Researcher: The target is a bacterial 3-hydroxyacyl-[acyl-carrier-protein] dehydratase, an enzyme of fatty acid synthesis.

Target sequence: MLVQKEDIINYIPQRPPMVMIDKVIVAEDKIMRTGLHIEPTNVFVENGRFMPPGLMENIAQTAAARVGFIAKQKNEPVPLGFIGAVKDLEIIQLPEAGTDIETEIHITHEVFNATVVHGRVFQNNILMAQCEMKIFVPTNKN

Starting nanobody: QVQLQESGGGLVQAGGSLRLSCAASGSLSGSSYMGWYRQAPGKQREFVAISVLDSTSQAGSVKGRFTISRDNAKNTVYLQMNSLEPEDTAVYYCNVYQAGQDYWGQGTQVTVSA

Folding the sequences together gives this model.
Amino acid sequence: MLVQKEDIINYIPQRPPMVMIDKVIVAEDKIMRTGLHIEPTNVFVENGRFMPPGLMENIAQTAAARVGFIAKQKNEPVPLGFIGAVKDLEIIQLPEAGTDIETEIHITHEVFNATVVHGRVFQNNILMAQCEMKIFVPTNKN
Amino acid sequence: QVQLQESGGGLVQAGGSLRLSCAASGSLSGSSYMGWYRQAPGKQREFVAISVLDSTSQAGSVKGRFTISRDNAKNTVYLQMNSLEPEDTAVYYCNVYQAGQDYWGQGTQVTVSA
């Protein structure tokens, strides 16, 4: 476990109750994998199911964690970012609360302040959702 | 504060079409998650469709028959339902998630007769 639940907020800009990853499992140049235990009280849980906005935030926060992991290795502040585009969105199945999901992103393009990832969310190796996501990290000009 | 009002439900014969609308009383951003969910009698509420930015996805059971769209200028999200089946009978709920807040409409009844 590269990053534990207690430390995850040091790698992403999101804060409770909007934290949708709780561990970093793999951090490689083109691959990031995170985990989340879906608490029944999670803000995106409805009727015992983790809703699509939670799945989207989970993918986005996995990309944010990669940026944060790199920033920490360079001894730089964790930057803010935003989702600029989503493509090929597929919500296949909603995970149940009380279960764990794992999310893997693969970096497909990285140009200047933009990163394009393909993200996949799994429960027990069963695909729950996937999309391409373009993440922007604005430059600090002020 | 966002308040949501669904409309467009009703009774329709199998094979027919309906268009649901959901009007929001507050400002919505293009980055908000807007969606439709439904609850059939005796069942849990289930995901139908989601829109975020210019991307959409529909549940497998309605893919190819239902289309979600949004008009940000009108603060409105739509669900076009074609080729309706009796199994689509449910209360349909609009949902918006924006800025850490989750908003639900009151629901609109859709009944599909054989």

Where is the site?

Modeller: It spans helical P52, P53 and M56, the strand from I83 to V86, and loops carrying F44, E46, M51, L89 and I91. Numbering is sequential along each chain, without an antibody scheme. All structures and outcomes here are predictions, and real binding may differ.

Researcher: The starting nanobody is our baseline. Its Y33, in CDR1, packs against the target's P53, M56 and E57 and hydrogen-bonds to E57. Would Y33P leave binding unaffected?

Modeller: No, predicted binding drops sharply, with no reliable pose. Proline lacks tyrosine's reach and may distort the backbone.

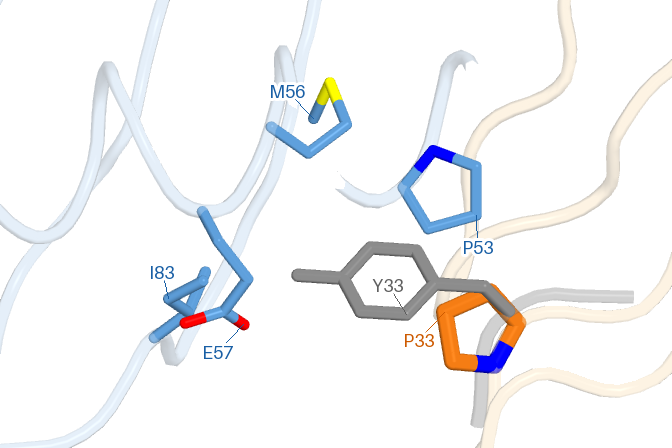
Y33P overlaid on the baseline pose near P53, M56 and E57, with the old side chain gray, the new one orange and target residues blue. Here and below, any dashes link polar atoms that lie close in one sampled model; the description keeps to bonds found in a majority of the models.

Researcher: In CDR2, S55 rests on the target's V86. Does S55V improve binding?

Modeller: No, predicted binding is far worse, and the placement is uncertain. Valine branches right beside the backbone, which may not suit this loop.

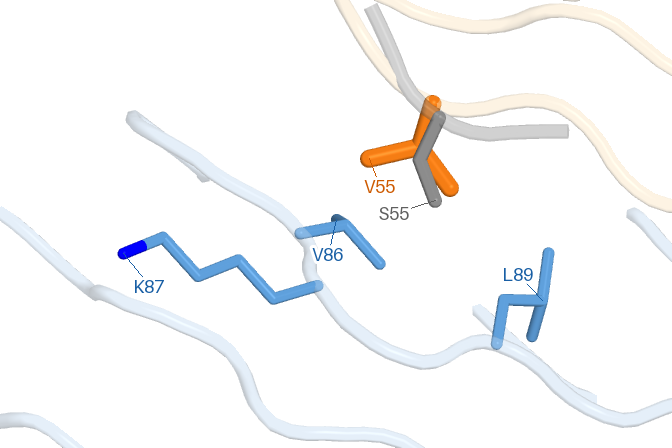
S55V beside target V86, K87 and L89.

Researcher: Back at Y33, over the target's P53, M56 and E57, is Y33T a stronger binder?

Modeller: No, it is predicted to be much weaker, without a dependable pose. Threonine keeps a hydroxyl but is probably too short to replace the ring.

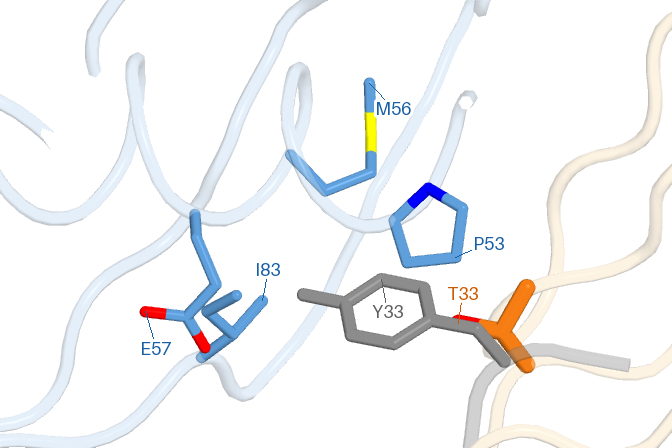
Y33T near target P53, M56 and E57.

Researcher: Y33F keeps that ring but removes the hydroxyl from the residue bonded to target E57. Upgrade or downgrade?

Modeller: A predicted downgrade, though milder. The pose is again uncertain. The comparison suggests that both ring and hydroxyl contribute.

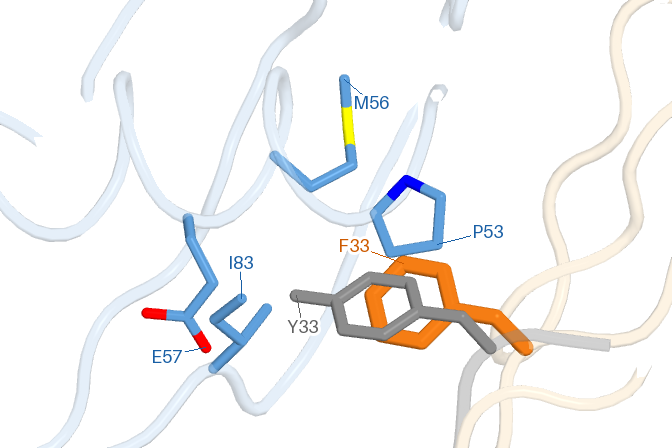
Y33F near target P53, M56 and E57.

Researcher: I50, in CDR2, touches target P52 and P53. In CDR3, Y97 meets M18, F44 and P53, and G100 grazes M18. Would I50W/Y97L/G100F leave binding unchanged?

Modeller: No, predicted binding falls steeply, and no convincing pose emerges. Crowding or the lost ring at 97 could be responsible, but these substitutions cannot be separated.

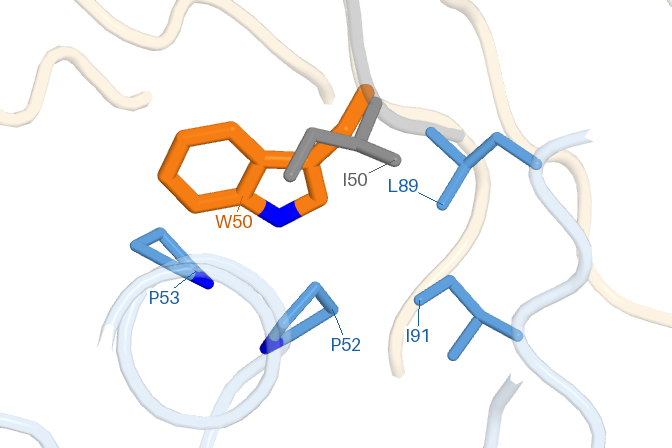
I50W overlaid on the baseline pose near target P52, P53, L89 and I91.

Researcher: S57, in CDR2, lies against target L89 and I91 and hydrogen-bonds to the I91 backbone. Does S57W help?

Modeller: No, modelled binding is far worse, with no trustworthy pose. Tryptophan probably cannot fit so near the target's backbone.

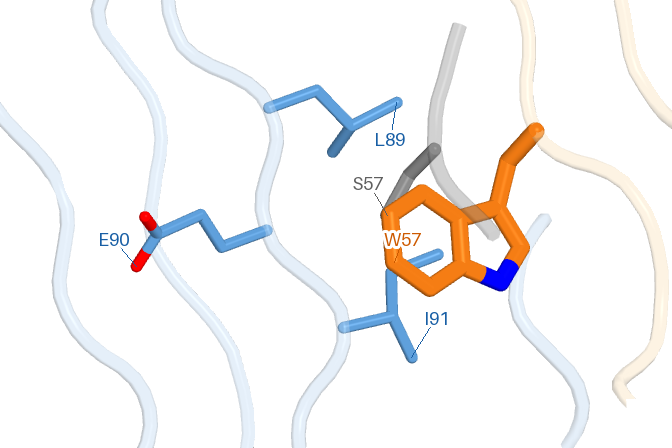
S57W beside target L89, E90 and I91.

Researcher: Its neighbor T56 only brushes target L89. Is T56D stronger?

Modeller: No, it is predicted to be weaker. Aspartate brushes L89 just as lightly, so contacts don't explain the loss.

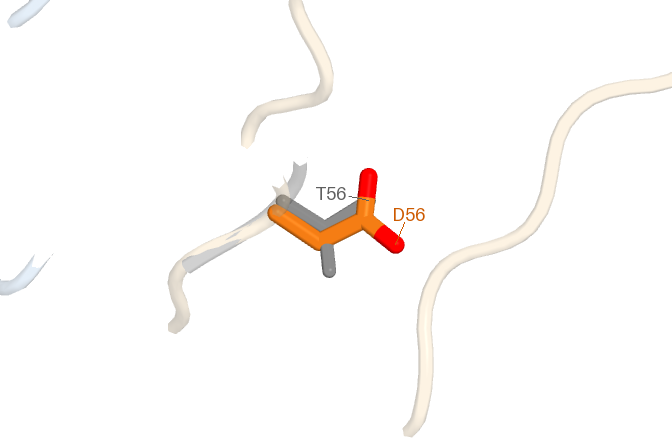
T56D, with no target residue close enough to draw.

Researcher: Is S57I, replacing the serine bonded to the target's I91 backbone, an upgrade or a downgrade?

Modeller: A large predicted downgrade, with an unresolved placement. Together with tryptophan, this suggests a need for something small or polar, despite the hydrophobic neighbors.

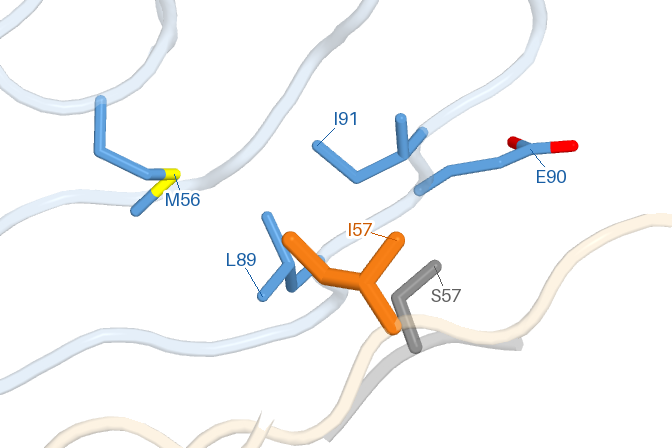
S57I overlaid on the baseline pose near target L89, E90 and I91.

Researcher: Y97 sits against target M18, F44 and P53. Would Y97F leave binding unaffected?

Modeller: No, predicted binding rises, making this the baseline. Phenylalanine keeps those contacts, and the nonpolar patch may suit a ring without a hydroxyl. Elsewhere, Y33 stops packing against target E57 but keeps the hydrogen bond.

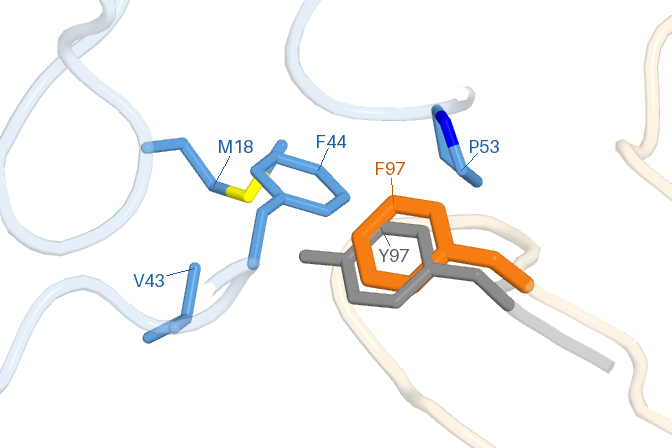
Y97F among target M18, V43, F44 and P53.

Researcher: With Y33 covering target P53 and M56 and bonded to E57, does Y33I improve binding?

Modeller: No, predicted binding is much worse. Isoleucine touches P53 and M56 but cannot bond to E57. The binder's V52 gains M56 and L89 while I50 loses P53. Hydrophobicity alone seems insufficient.

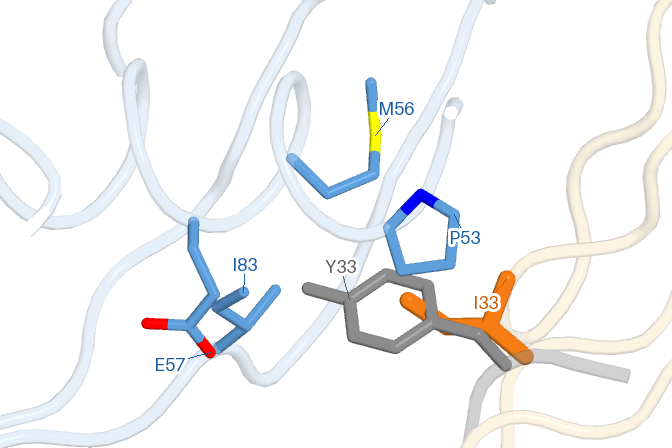
Y33I near target P53, M56 and E57.

Researcher: Is Y33H, putting a polar ring at those same tyrosine contacts, stronger?

Modeller: No, far weaker in the prediction. Histidine retains P53 and M56 but misses the E57 bond, perhaps because it is shorter.

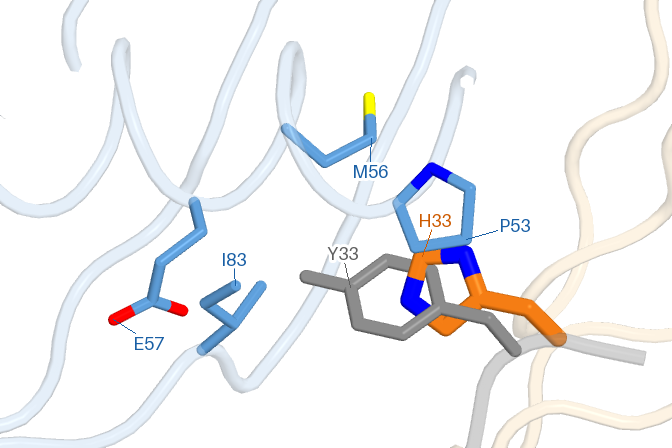
Y33H near target P53, M56 and E57.

Researcher: V52, in CDR2, leans on target V86. Is V52I an upgrade or a downgrade?

Modeller: Neither; it is a predicted sideways move, so valine stays. Isoleucine touches the same residue, and its extra carbon apparently adds little.

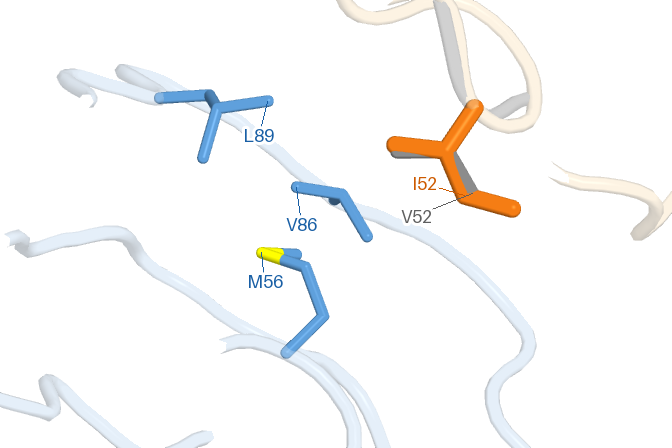
V52I near target M56, V86 and L89.

Researcher: D102, in CDR3, has no consistent target contact. Would D102S leave binding as it is?

Modeller: No, predicted binding rises, and this becomes the baseline. S102 and framework W104 both hydrogen-bond to target E46, W104 gains M51, and F47 gains L94. Removing a negative charge near E46 probably relieves repulsion. The gain comes despite losing the R45 salt bridge to E46, the Y33 bond to E57 and Q44's contact with N47.

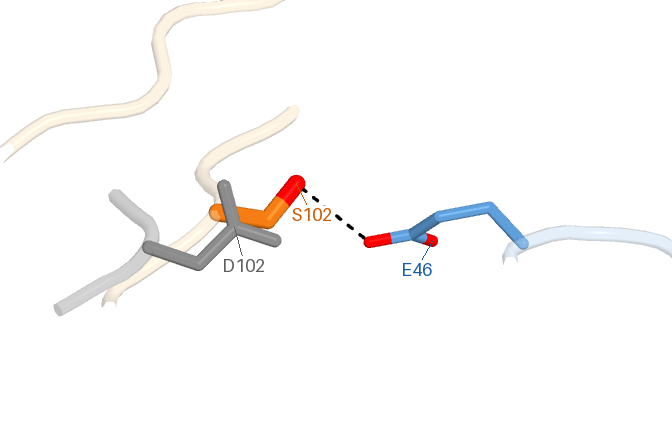
D102S beside target E46.

Researcher: I50 now touches just P52 on the target. Does I50Y improve binding?

Modeller: No, predicted binding is far worse. Yet tyrosine reaches P52, P53, M56, L89 and I91, and Y33 regains its E57 bond. The added contacts don't explain the loss, though the ring may crowd the interface.

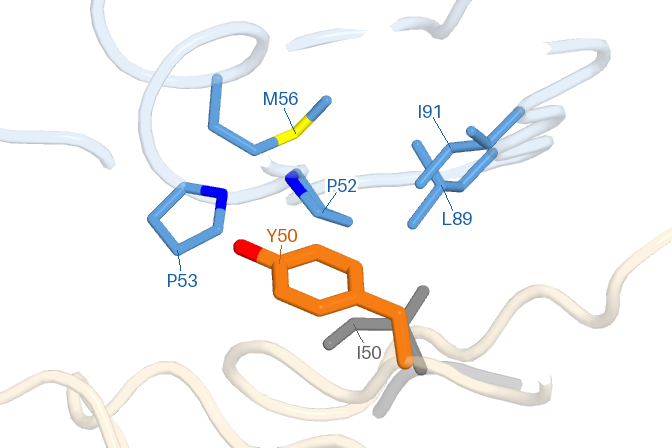
I50Y among target P52, P53, M56, L89 and I91.

Researcher: Y33 covers target P53 and M56, S55 meets V86, and N95 in CDR3 grazes M51. Is Y33Q/S55E/N95H stronger?

Modeller: No, it is predicted to be weaker. Q33 keeps those contacts, E55 adds K87 and L89, and H95 packs against M51. However, S102 and W104 lose their bonds to E46. That may matter, but no single substitution can be blamed.

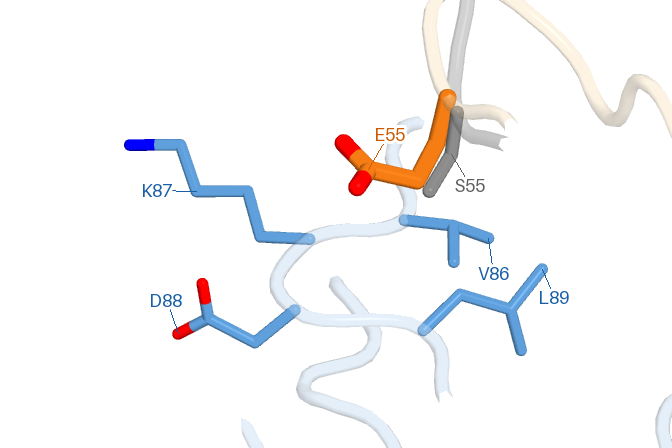
S55E beside target V86, K87, D88 and L89.

Researcher: S55 touches target V86, while A99 and G100 in CDR3 have no lasting contacts. Is S55A/A99G/G100A an upgrade or a downgrade?

Modeller: A predicted upgrade, and the new baseline. A55 touches V86 and L89, G99 skims F44, and A100 meets V43. Y33 gains P52 and F97 gains E46 and M51, while F47 leaves P52 and W104 stops packing on E46. Small methyl groups may fit these hydrophobic edges, but the credit belongs to the set.

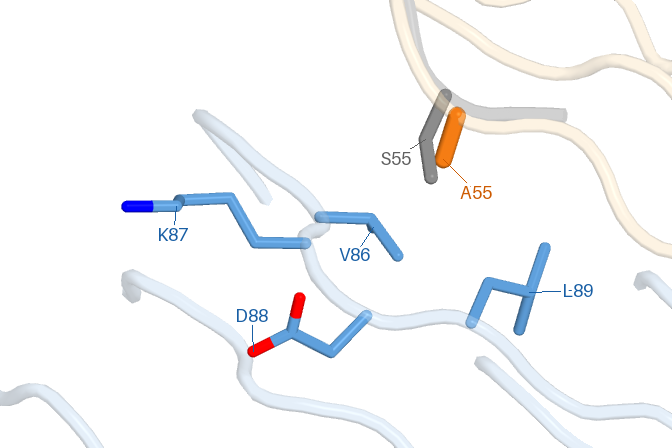
S55A beside target V86, K87, D88 and L89.

Researcher: F97 now contacts target F44, E46, M51 and P53. Would F97Y leave binding unaffected?

Modeller: Yes, essentially, in the prediction, so phenylalanine stays. Tyrosine hydrogen-bonds to E46 and W104 packs there again, but the binder's Q44 loses its bond to R49. The new bond may offset the hydroxyl's earlier cost.

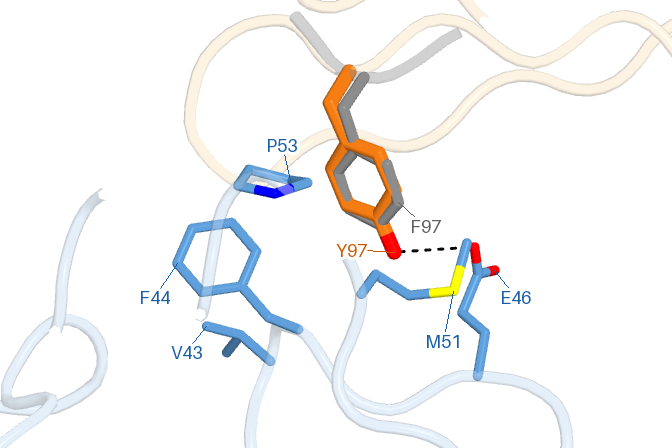
F97Y among target F44, E46, M51 and P53.

Researcher: Y33 covers target P52, P53 and M56, F97 spans F44, E46, M51 and P53, and A100 touches V43. Does Y33F/F97L/A100L improve binding?

Modeller: No, predicted binding is much worse. F33 keeps its contacts and L100 adds P17 and M18, but L97 loses E46 and M51. The missing ring at 97 may contribute, although Y33F also hurt on its own earlier.

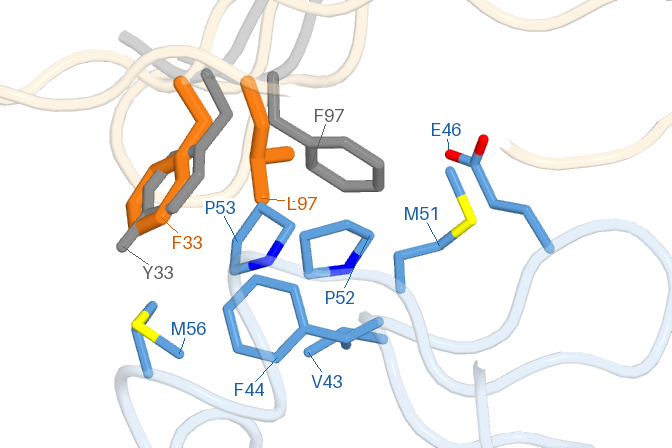
F97L and Y33F near target F44, E46, M51, P52, P53 and M56.

Researcher: Which design is best overall?

Modeller: The one carrying S55A/Y97F/A99G/G100A/D102S. Its predicted binding is far better than the start's, and its interface is confidently modelled.

Final sequence: QVQLQESGGGLVQAGGSLRLSCAASGSLSGSSYMGWYRQAPGKQREFVAISVLDATSQAGSVKGRFTISRDNAKNTVYLQMNSLEPEDTAVYYCNVFQGAQSYWGQGTQVTVSA

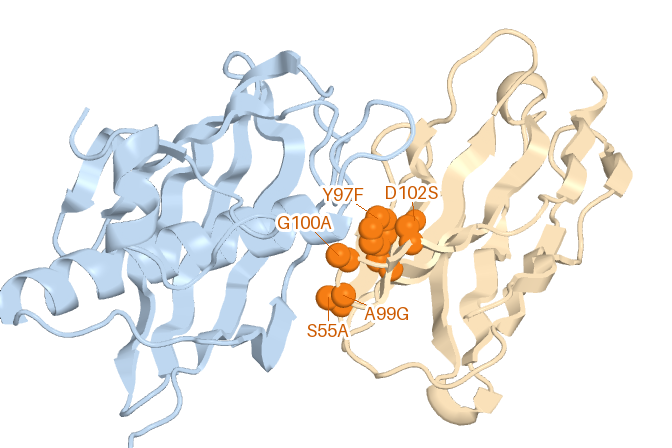
The final complex, with the target pale blue, the binder pale orange and changed side chains as orange spheres.

Researcher: What does this target want from a binder?

Modeller: The predictions favor two aromatic anchors: tyrosine at binder position 33, over target P52, P53 and M56, and phenylalanine or tyrosine at 97, against F44, M51 and P53. Around them, they favor modest side chains: isoleucine at 50, serine at 57 by the target's I91 backbone, and alanines at 55 and 100, though those were introduced together with G99.

Target E46 appears to prefer neutral hydrogen-bond donors, S102 and W104, to a nearby aspartate. The framework also takes part, with Y37 on target M51, F47 on I91 and L94, Q44 bonded to R49, and K63 in a salt bridge with E90.

The predictions argue against replacing the binder's Y33, adding bulk at 50 or 57, and placing valine at 55 or aspartate at 56. They also show that extra contacts alone need not make a better design.